A binder for this site must cope with a mixed surface: loops bearing charges and hydroxyls, beside strands bearing aromatic and aliphatic side chains. Burying a polar group costs it its water, so the binder has to offer a suitable partner in return. The target is a HypC/HybG/HupF family hydrogenase formation chaperone from the Patescibacteria group, and the binder is an antibody Fv. All structures, and all verdicts on whether binding rises, falls or holds, come from computation rather than measurement.

Target: MCIGVPGKVILIKGDTAKIEQNGHSHWVNVSSLTEKVKKGDYLLTYQDVAINKVSAKQAKEVLKLHNK

Starting design: VH: QVQLVQSGAEVKKPGSSVKVSCKASGGTFSNLIISWVRQAPGQGLEWMGRIIPVIGTTNYAQKFQGRVTITADESTSTAYMELSSLRSEDTAVYYCASRSTKPEESPSGLLIWGQGTMVTVSS VL: DIQMTQSPSSLSASVGDRVTITCRASQGIDIAVAWYQQKPGKAPKLLIYDASNLHTGVPSRFSGSGSGTDFTFTISSLQPEDIATYYCQQSAGTTYTFGGGTKVEIK

Modelled complex:
């Protein structure tokens, strides 16, 4: 299972959330998550399905490594 | 277009288990979220649980927690629902129903339904 | 699990009448509601998703509205082919719930 870089939630609609990664955005399914997703949250996803919500601190650390 | 075909009718004794299959065709199985829904004769719809095969996650309604197990086999594009410790009140039609994880492929609701599998529990 | 209280449990109306069915969620679910039609001996059919979006091919006399806890499903002009049982369903969390259903008949 390949886990993508964290994406920041910019919109929520029903059980989907629009996330932004490196200036691009796409919709992912968040019905897998027990925590309610809010605008500004960071999500780890796999094939357009959310796996986890991660903290902003964790997301920024992963993004720093990915942008090297 | 996705199609869901379920296994045939079952007659079971109280205390036994039943396992119903749901084979998906006409789409990409890893893009599906598959729910199981039952309906006792003359009664309403009752959601039992679902599986998200691509990440292997299952979730069950509280009423069925501990008695229901939902699994998926990617190689055969088939989902399964097993209900244990059967009672007469488990007599119902059991449906599998799916939606896509991809918004552009289907709406957020349960769009594609199997034909239903009648399970009769009697002594 | 989030409960969905659907009312009425049944109704009888004339062809051309406006029919209204309601669902109330036990907690806020934003717009995470779908509505289904089921005819005897058939699997349910999705009509409306995300509270107000009409699924492709569904006649425009069907509509839905609401957000939060209170949701409404409307048939603007009842037709003979609309005899069925209608269900709401919430999908806000990891478990889903159907309402108890509304049987619609022509008088």
């Amino acid at each position: 299972m390949c886990i993508g870089v964290p994406g920041k939630v910019i919109l929520i609609k029903g059980d989907t959330a629009k996330i932004e990664q490196n200036g691009h955005s796409h919709w992912v399914n968040v019905s897998s998550l027990t925590e309610k997703v809010k605008k500004g949250d960071y999500l780890l996803t796999y094939q357009d399905v959310a796996i986890n919500k991660v903290s902003a601190k964790q997301a920024k650390e992963v993004l720093k490594l990915h942008n090297k | 277009q996705v199609q869901l075909v379920q296994s045939g009718a079952e007659v079971k004794k109280p205390g036994s288990s039943v396992k119903v299959s749901c084979k998906a065709s006409g789409g990409t199985f890893s893009n599906l979220i598959i729910s199981w829904v039952r309906q006792a004769p003359g009664q309403g719809l009752e959601w039992m649980g679902r599986i998200i095969p691509v990440i292997g996650t299952t979730n069950y309604a509280q009423k069925f927690q501990g008695r229901v197990t939902i699994t998926a086999d990617e190689s055969t594009s088939t989902a399964y629902m097993e209900l244990s410790s059967l009672r007469s009140e488990d007599t119902a039609v059991y449906y599998c129903a799916s939606r896509s994880t991809k918004p552009e492929e289907s709406p957020s609701g349960l769009l594609i339904w199997g034909q239903g599998t009648m399970v009769t529990v009697s002594s | 699990d989030i409960q969905m209280t659907q009312s009425p449990s049944s109704l009888s109306a004339s062809v051309g009448d406006r029919v209204t069915i309601t669902c109330r969620a036990s907690q806020g679910i934003d717009i995470a509601v779908a509505w289904y039609q089921q005819k005897p001996g058939k699997a349910p059919k999705l009509l409306i998703y995300d509270a107000s979006n009409l699924h492709t091919g569904v006649p425009s006399r069907f509509s839905g509205s609401g957000s939060g806890t209170d949701f409404t499903f409307t048939i603007s002009s009842l037709q003979p082919e609309d005899i069925a049982t209608y269900y709401c369903q919430q999908s806000a969390g990891t478990t889903y719930t159907f309402g108890g259903g509304t049987k619609v008949e022509i008088k």

Numbering is sequential along each chain. Binder residues are marked VH or VL, and unmarked residues are the target's. Each design is built from, and compared with, the best design so far.

At the start, VH Arg50 hydrogen-bonds to Ser31, VH Arg99 pairs with Asp15, and VH Lys102 pairs with Asp48. VH Val54 and VH Ile55 rest against Tyr46 and Val49.

## Design 1

Problem: With asparagine in place of VH Ser30, tyrosine in place of VH Arg50 and histidine in place of VH Ile55, is the binder a weaker or stronger partner?

Solution: Much weaker, the prediction says. No reliable pose emerges. VH Ser30 only grazes Qln47's side of the site, but the other mutations replace a hydrogen-bond donor to Ser31 and an aliphatic contact with Met1, Tyr46 and Val49, making them likelier culprits.

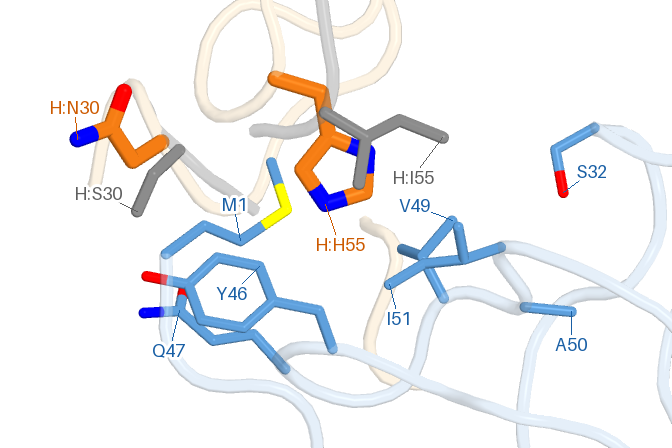
Histidine in place of VH Ile55 and asparagine in place of VH Ser30, overlaid on the earlier pose near Tyr46, Gln47 and Val49, with old side chains gray, new ones orange and target residues blue. Here and below, any dashes link polar atoms that lie close in one sampled model; the text goes by what most predictions agree on, which may be fewer bonds.

## Design 2

Problem: Methionine in place of VH Ile55 and lysine in place of VH Arg99: keep or toss?

Solution: Toss; predicted binding worsens sharply, with no dependable pose. Lysine keeps the charge facing Asp15 but lacks arginine's forked guanidinium, while methionine is floppier than isoleucine. Either could be responsible.

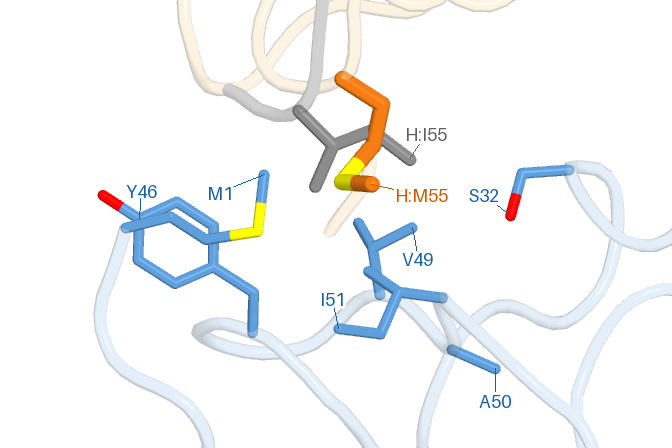
Methionine in place of VH Ile55, near Met1, Tyr46 and Val49.

## Design 3

Problem: If the binder acquires asparagine in place of VH Arg50 and histidine in place of VH Val54, which way does binding move?

Solution: Steeply downward, the model expects, and the pose is again uncertain. Asparagine may be too short to reach Ser31, and histidine may fit poorly where valine meets Tyr46, Gln47 and Val49. The starting design stays.

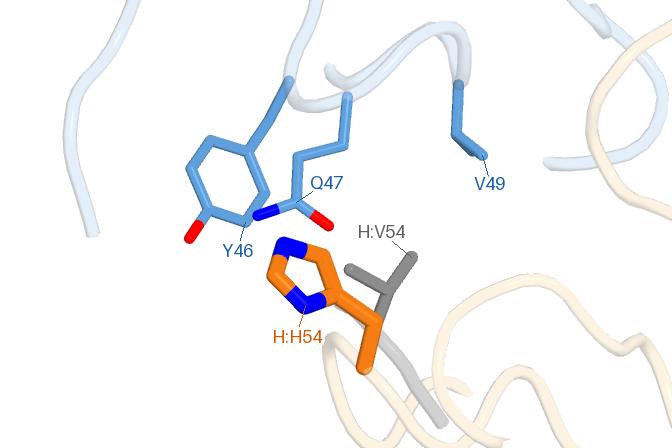
Histidine in place of VH Val54, overlaid on the earlier pose near Tyr46, Gln47 and Val49.

## Design 4

Problem: Does a design with glutamate in place of VL Ala51 and phenylalanine in place of VL Gly93 retain, exceed or fall short of the starting design's binding?

Solution: It is predicted to exceed it, and both mutations carry forward. Glutamate forms a salt bridge with Lys13, where alanine has no stable contact. Glycine only brushes Ser31, whereas phenylalanine lies along Leu33, Thr34, Glu35 and Lys36. Charge pairing and added buried surface may both help.

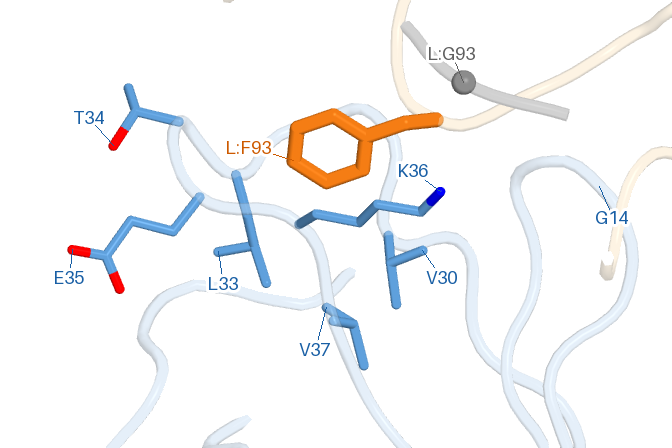
Phenylalanine in place of VL Gly93, beside Leu33 to Lys36, with the old binder overlaid on the new pose.

## Design 5

Problem: Do glutamine in place of VH Arg99 and glutamate in place of VL Ser91 make this a weaker binder?

Solution: Yes, far weaker by prediction, with no trustworthy pose. Glutamine cannot preserve the salt bridge to Asp15. Glutamate adds a negative charge where serine skims Gly14 and Asp15, so repulsion may compound the loss.

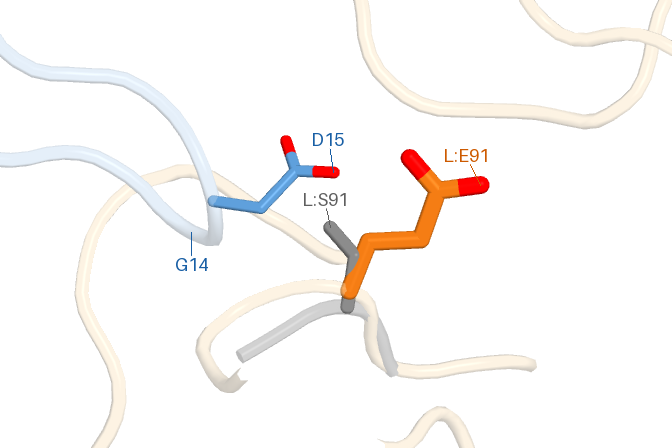
Glutamate in place of VL Ser91, overlaid on the earlier pose near Gly14 and Asp15.

## Design 6

Problem: Is the binder weaker or stronger with valine in place of VH Thr57, tyrosine in place of VL Asp30 and proline in place of VL Ile31?

Solution: Weaker, as modelled. Valine still touches Ser32, and proline remains peripheral. Tyrosine keeps the Ile12 contact and the backbone hydrogen bond to Gly14, and also reaches Lys13. Although VL Phe93 loses Thr34, the contacts offer no clear explanation.

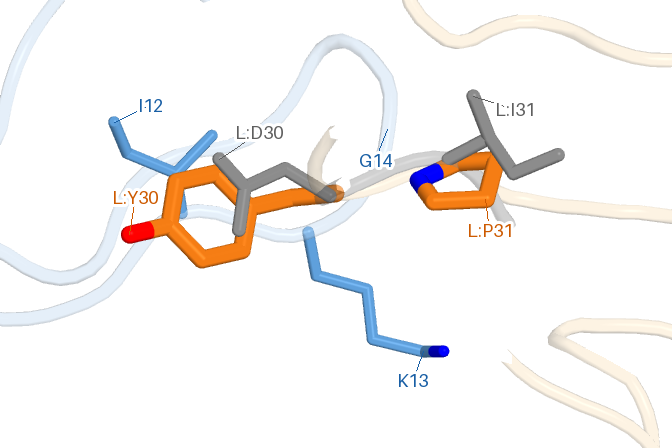
Tyrosine in place of VL Asp30 and proline in place of VL Ile31, near Ile12, Lys13 and Gly14.

## Design 7

Problem: Histidine in place of VL Ala32 and glutamine in place of VL Tyr96: keep or toss?

Solution: Toss; computed binding worsens. Tyrosine touches and hydrogen-bonds to Asp15, and the shorter glutamine does neither. Histidine meets Gly14 instead of Lys13, the pose shifts, and VH Arg50 loses a hydrogen bond to Ser31. Added bulk and a lost anchor are both plausible causes.

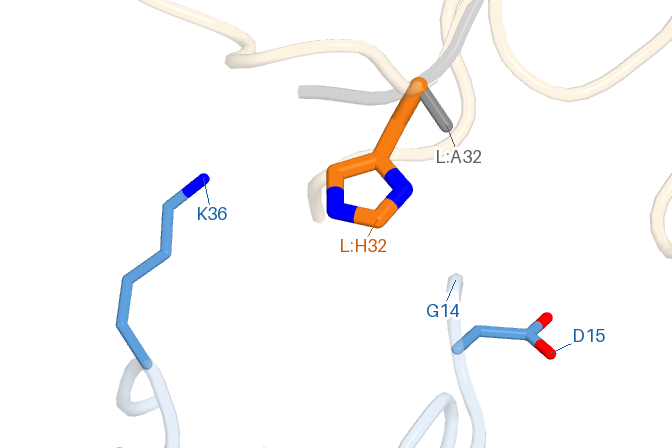
Histidine in place of VL Ala32, near Gly14, Asp15 and Lys36, with the old binder overlaid on the new pose.

## Design 8

Problem: Which way would binding move with serine in place of VL Ala92 and arginine in place of VL Thr94?

Solution: Upward, by prediction, so both carry forward. Serine, like alanine, hardly reaches Gly14 and Asp15, while arginine trades threonine's Ser31 contact for a glancing one with Thr34. The benefit may be indirect: VH Arg50 now pairs with Asp15, and VH Thr57 hydrogen-bonds to Ser32.

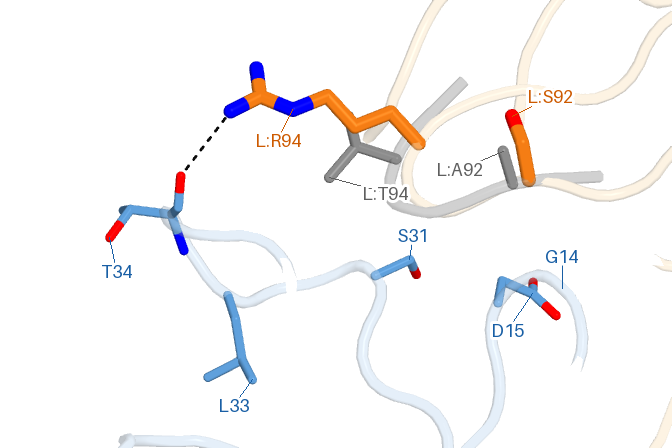
Arginine in place of VL Thr94 and serine in place of VL Ala92, near Asp15, Ser31 and Thr34.

## Design 9

Problem: With glycine in place of VL Glu51, alanine in place of VL Ser92 and asparagine in place of VL Arg94, does binding match, exceed or fall short of the best design so far?

Solution: It falls far short in the model. Asparagine gains contact with Ser31 and a hydrogen bond to the Leu33 backbone, and alanine stays marginal. However, glycine abandons Lys13, and the bridge from VH Arg50 to Asp15 disappears. These lost charge pairs probably outweigh the gains.

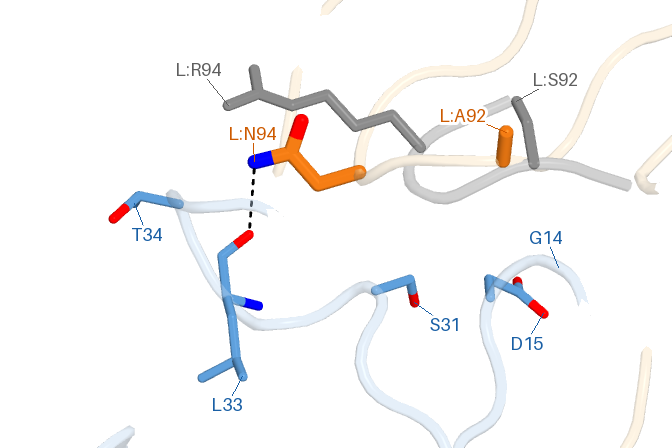
Asparagine in place of VL Arg94 and alanine in place of VL Ser92, near Gly14, Ser31 and Leu33.

## Design 10

Problem: Do aspartate in place of VH Thr57 and glycine in place of VL Phe93 weaken binding?

Solution: Yes, predicted binding is weaker. Aspartate still touches Ser32 but loses the hydrogen bond. Glycine gives up the ring's contacts with Val30, Leu33, Glu35 and Lys36. This fits a useful role for phenylalanine, without isolating it.

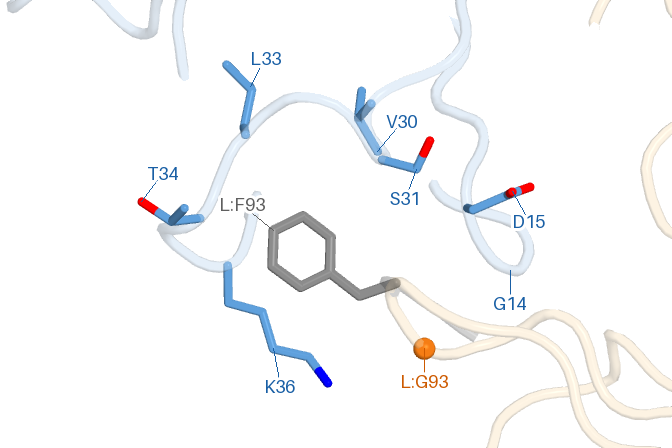
Glycine in place of VL Phe93, near Val30, Leu33 and Lys36.

## Design 11

Problem: Is a design with valine in place of VH Ile55 and isoleucine in place of VH Thr101 a weaker or stronger partner?

Solution: Stronger, the computation suggests, and it becomes the best design so far. Valine keeps Val49 while releasing Ile51. Threonine has by now no lasting contact, whereas isoleucine reaches Val49. Fuller hydrophobic cover of that residue may explain the gain.

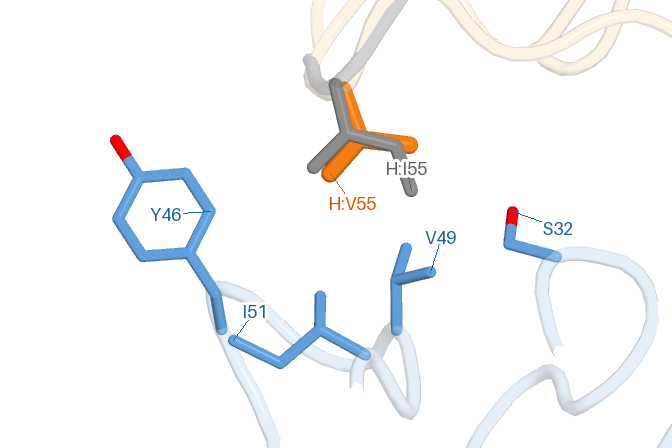
Valine in place of VH Ile55, near Tyr46, Val49 and Ile51.

## Design 12

Problem: Tyrosine in place of VH Arg50 and threonine in place of VH Ile52: keep or toss?

Solution: Toss; binding is expected to worsen. Tyrosine preserves a hydrogen bond to Ser31, and threonine, like isoleucine, only skirts Ser31, Ser32 and Val49. The contacts reveal little, but removing a positive charge near Asp15 may matter.

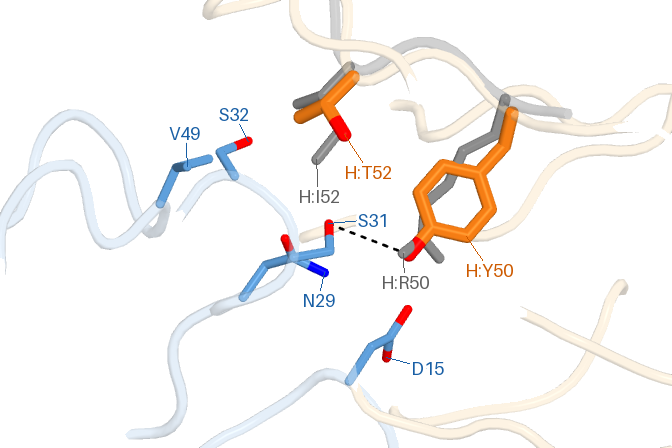
Tyrosine in place of VH Arg50 and threonine in place of VH Ile52, near Asp15, Ser31 and Val49.

## Design 13

Problem: Given leucine in place of VH Pro103, aspartate in place of VH Glu104 and asparagine in place of VL Ser91, which way does binding move?

Solution: Probably nowhere; the prediction stays about flat, and none is adopted here. Leucine adds Thr16 to proline's Trp27 contact, aspartate grazes His26 and Trp27, and asparagine hydrogen-bonds to the Asp15 backbone. Extra contacts need not bring a net gain.

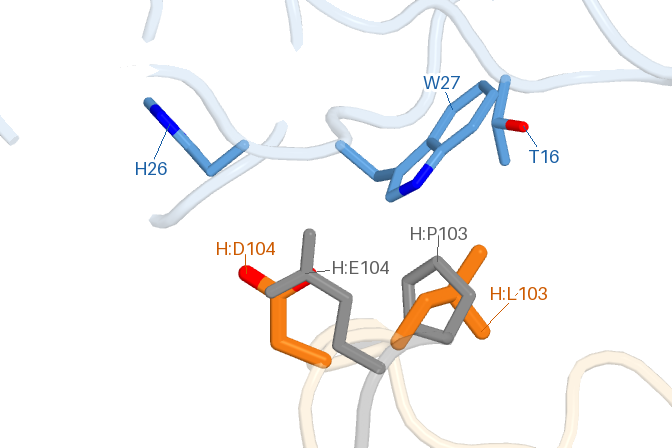
Leucine in place of VH Pro103 and aspartate in place of VH Glu104, near Thr16, His26 and Trp27.

## Design 14

Problem: With leucine in place of VH Ile52, isoleucine in place of VH Thr57 and glycine in place of VH Asn59, does binding match, exceed or fall short of the best design so far?

Solution: It is predicted to fall short. Leucine settles against Val49, but isoleucine cannot hydrogen-bond to Ser32, and glycine loses asparagine's faint Ser31 contact. These serines seem to prefer polar neighbors.

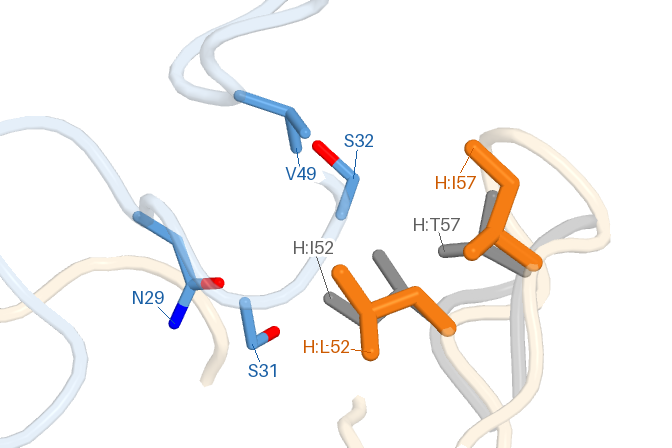
Leucine in place of VH Ile52 and isoleucine in place of VH Thr57, near Ser31, Ser32 and Val49.

## Design 15

Problem: Do lysine in place of VH Arg50, leucine in place of VH Pro103 and asparagine in place of VL Asp50 make this a weaker binder?

Solution: No, a stronger one in the model, and all three carry forward. Lysine keeps the Ser31 hydrogen bond and bridges to Asp15, which arginine no longer does at this stage. Leucine again spans Thr16 and Trp27, and asparagine touches Lys13 as aspartate does. The salt bridge is a plausible, unisolated cause.

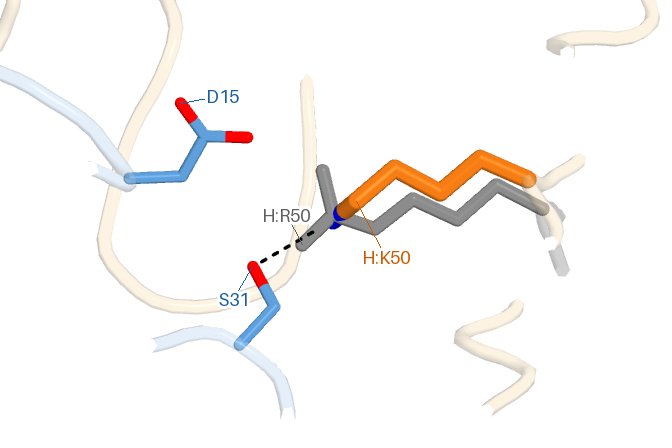
Lysine in place of VH Arg50, near Asp15 and Ser31.

## Design 16

Problem: Is the binder weaker or stronger with proline in place of VH Arg99 and isoleucine in place of VL Arg94?

Solution: Much weaker, it is predicted. Proline forfeits the Asp15 salt bridge. VL Arg94 by now touches Ser31 and hydrogen-bonds to the Leu33 backbone, and isoleucine keeps only the Ser31 contact. Both polar losses may count.

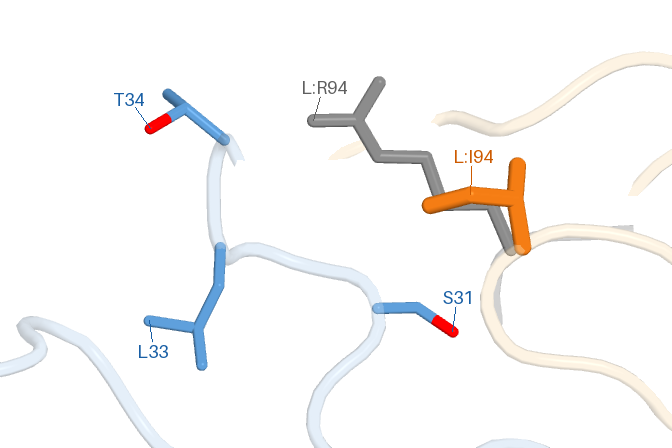
Isoleucine in place of VL Arg94, near Ser31, Leu33 and Thr34.

## The resulting binder

Design 15 is the best overall, with a confidently modelled interface and predicted binding far better than the start's.

Final design: VH: QVQLVQSGAEVKKPGSSVKVSCKASGGTFSNLIISWVRQAPGQGLEWMGKIIPVVGTTNYAQKFQGRVTITADESTSTAYMELSSLRSEDTAVYYCASRSIKLEESPSGLLIWGQGTMVTVSS VL: DIQMTQSPSSLSASVGDRVTITCRASQGIDIAVAWYQQKPGKAPKLLIYNESNLHTGVPSRFSGSGSGTDFTFTISSLQPEDIATYYCQQSSFRTYTFGGGTKVEIK

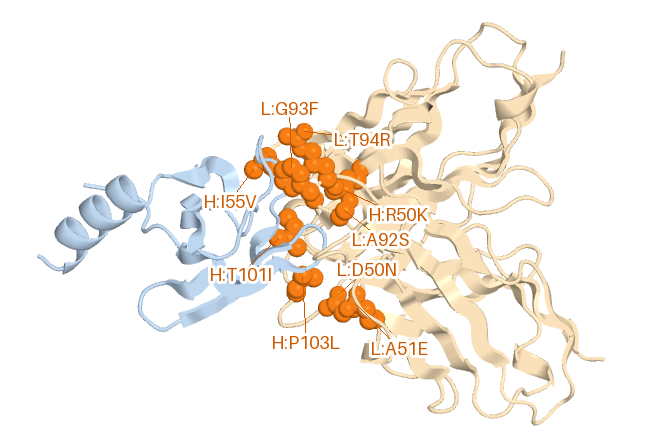
The final complex, with the target pale blue, the binder pale orange and side chains that differ from the start as orange spheres.

## What the target wants

The predictions favor surrounding Asp15 with VH Arg99, a positive side chain at VH 50 (lysine in the best design) and the hydroxyl of VL Tyr96. They also favor an acid at VL 51 for Lys13, and the best design retains VH Lys102 opposite Asp48.

The loop from Val30 to Lys36 appears to suit an aromatic ring at VL 93, with hydrogen bonds from VH Thr57, VH Asn59 and VL Arg94. Compact branched side chains at VH 54 and VH 55 suit Tyr46, Gln47 and Val49, with VH Ile101 nearby and VH Leu103 against Trp27.

The predictions discourage replacing VH Arg99, even with lysine, neutralizing VH 50, placing an acid near Asp15, or putting histidine at VH 54 or VH 55. Because mutations always come in groups here, each single-position preference remains an inference.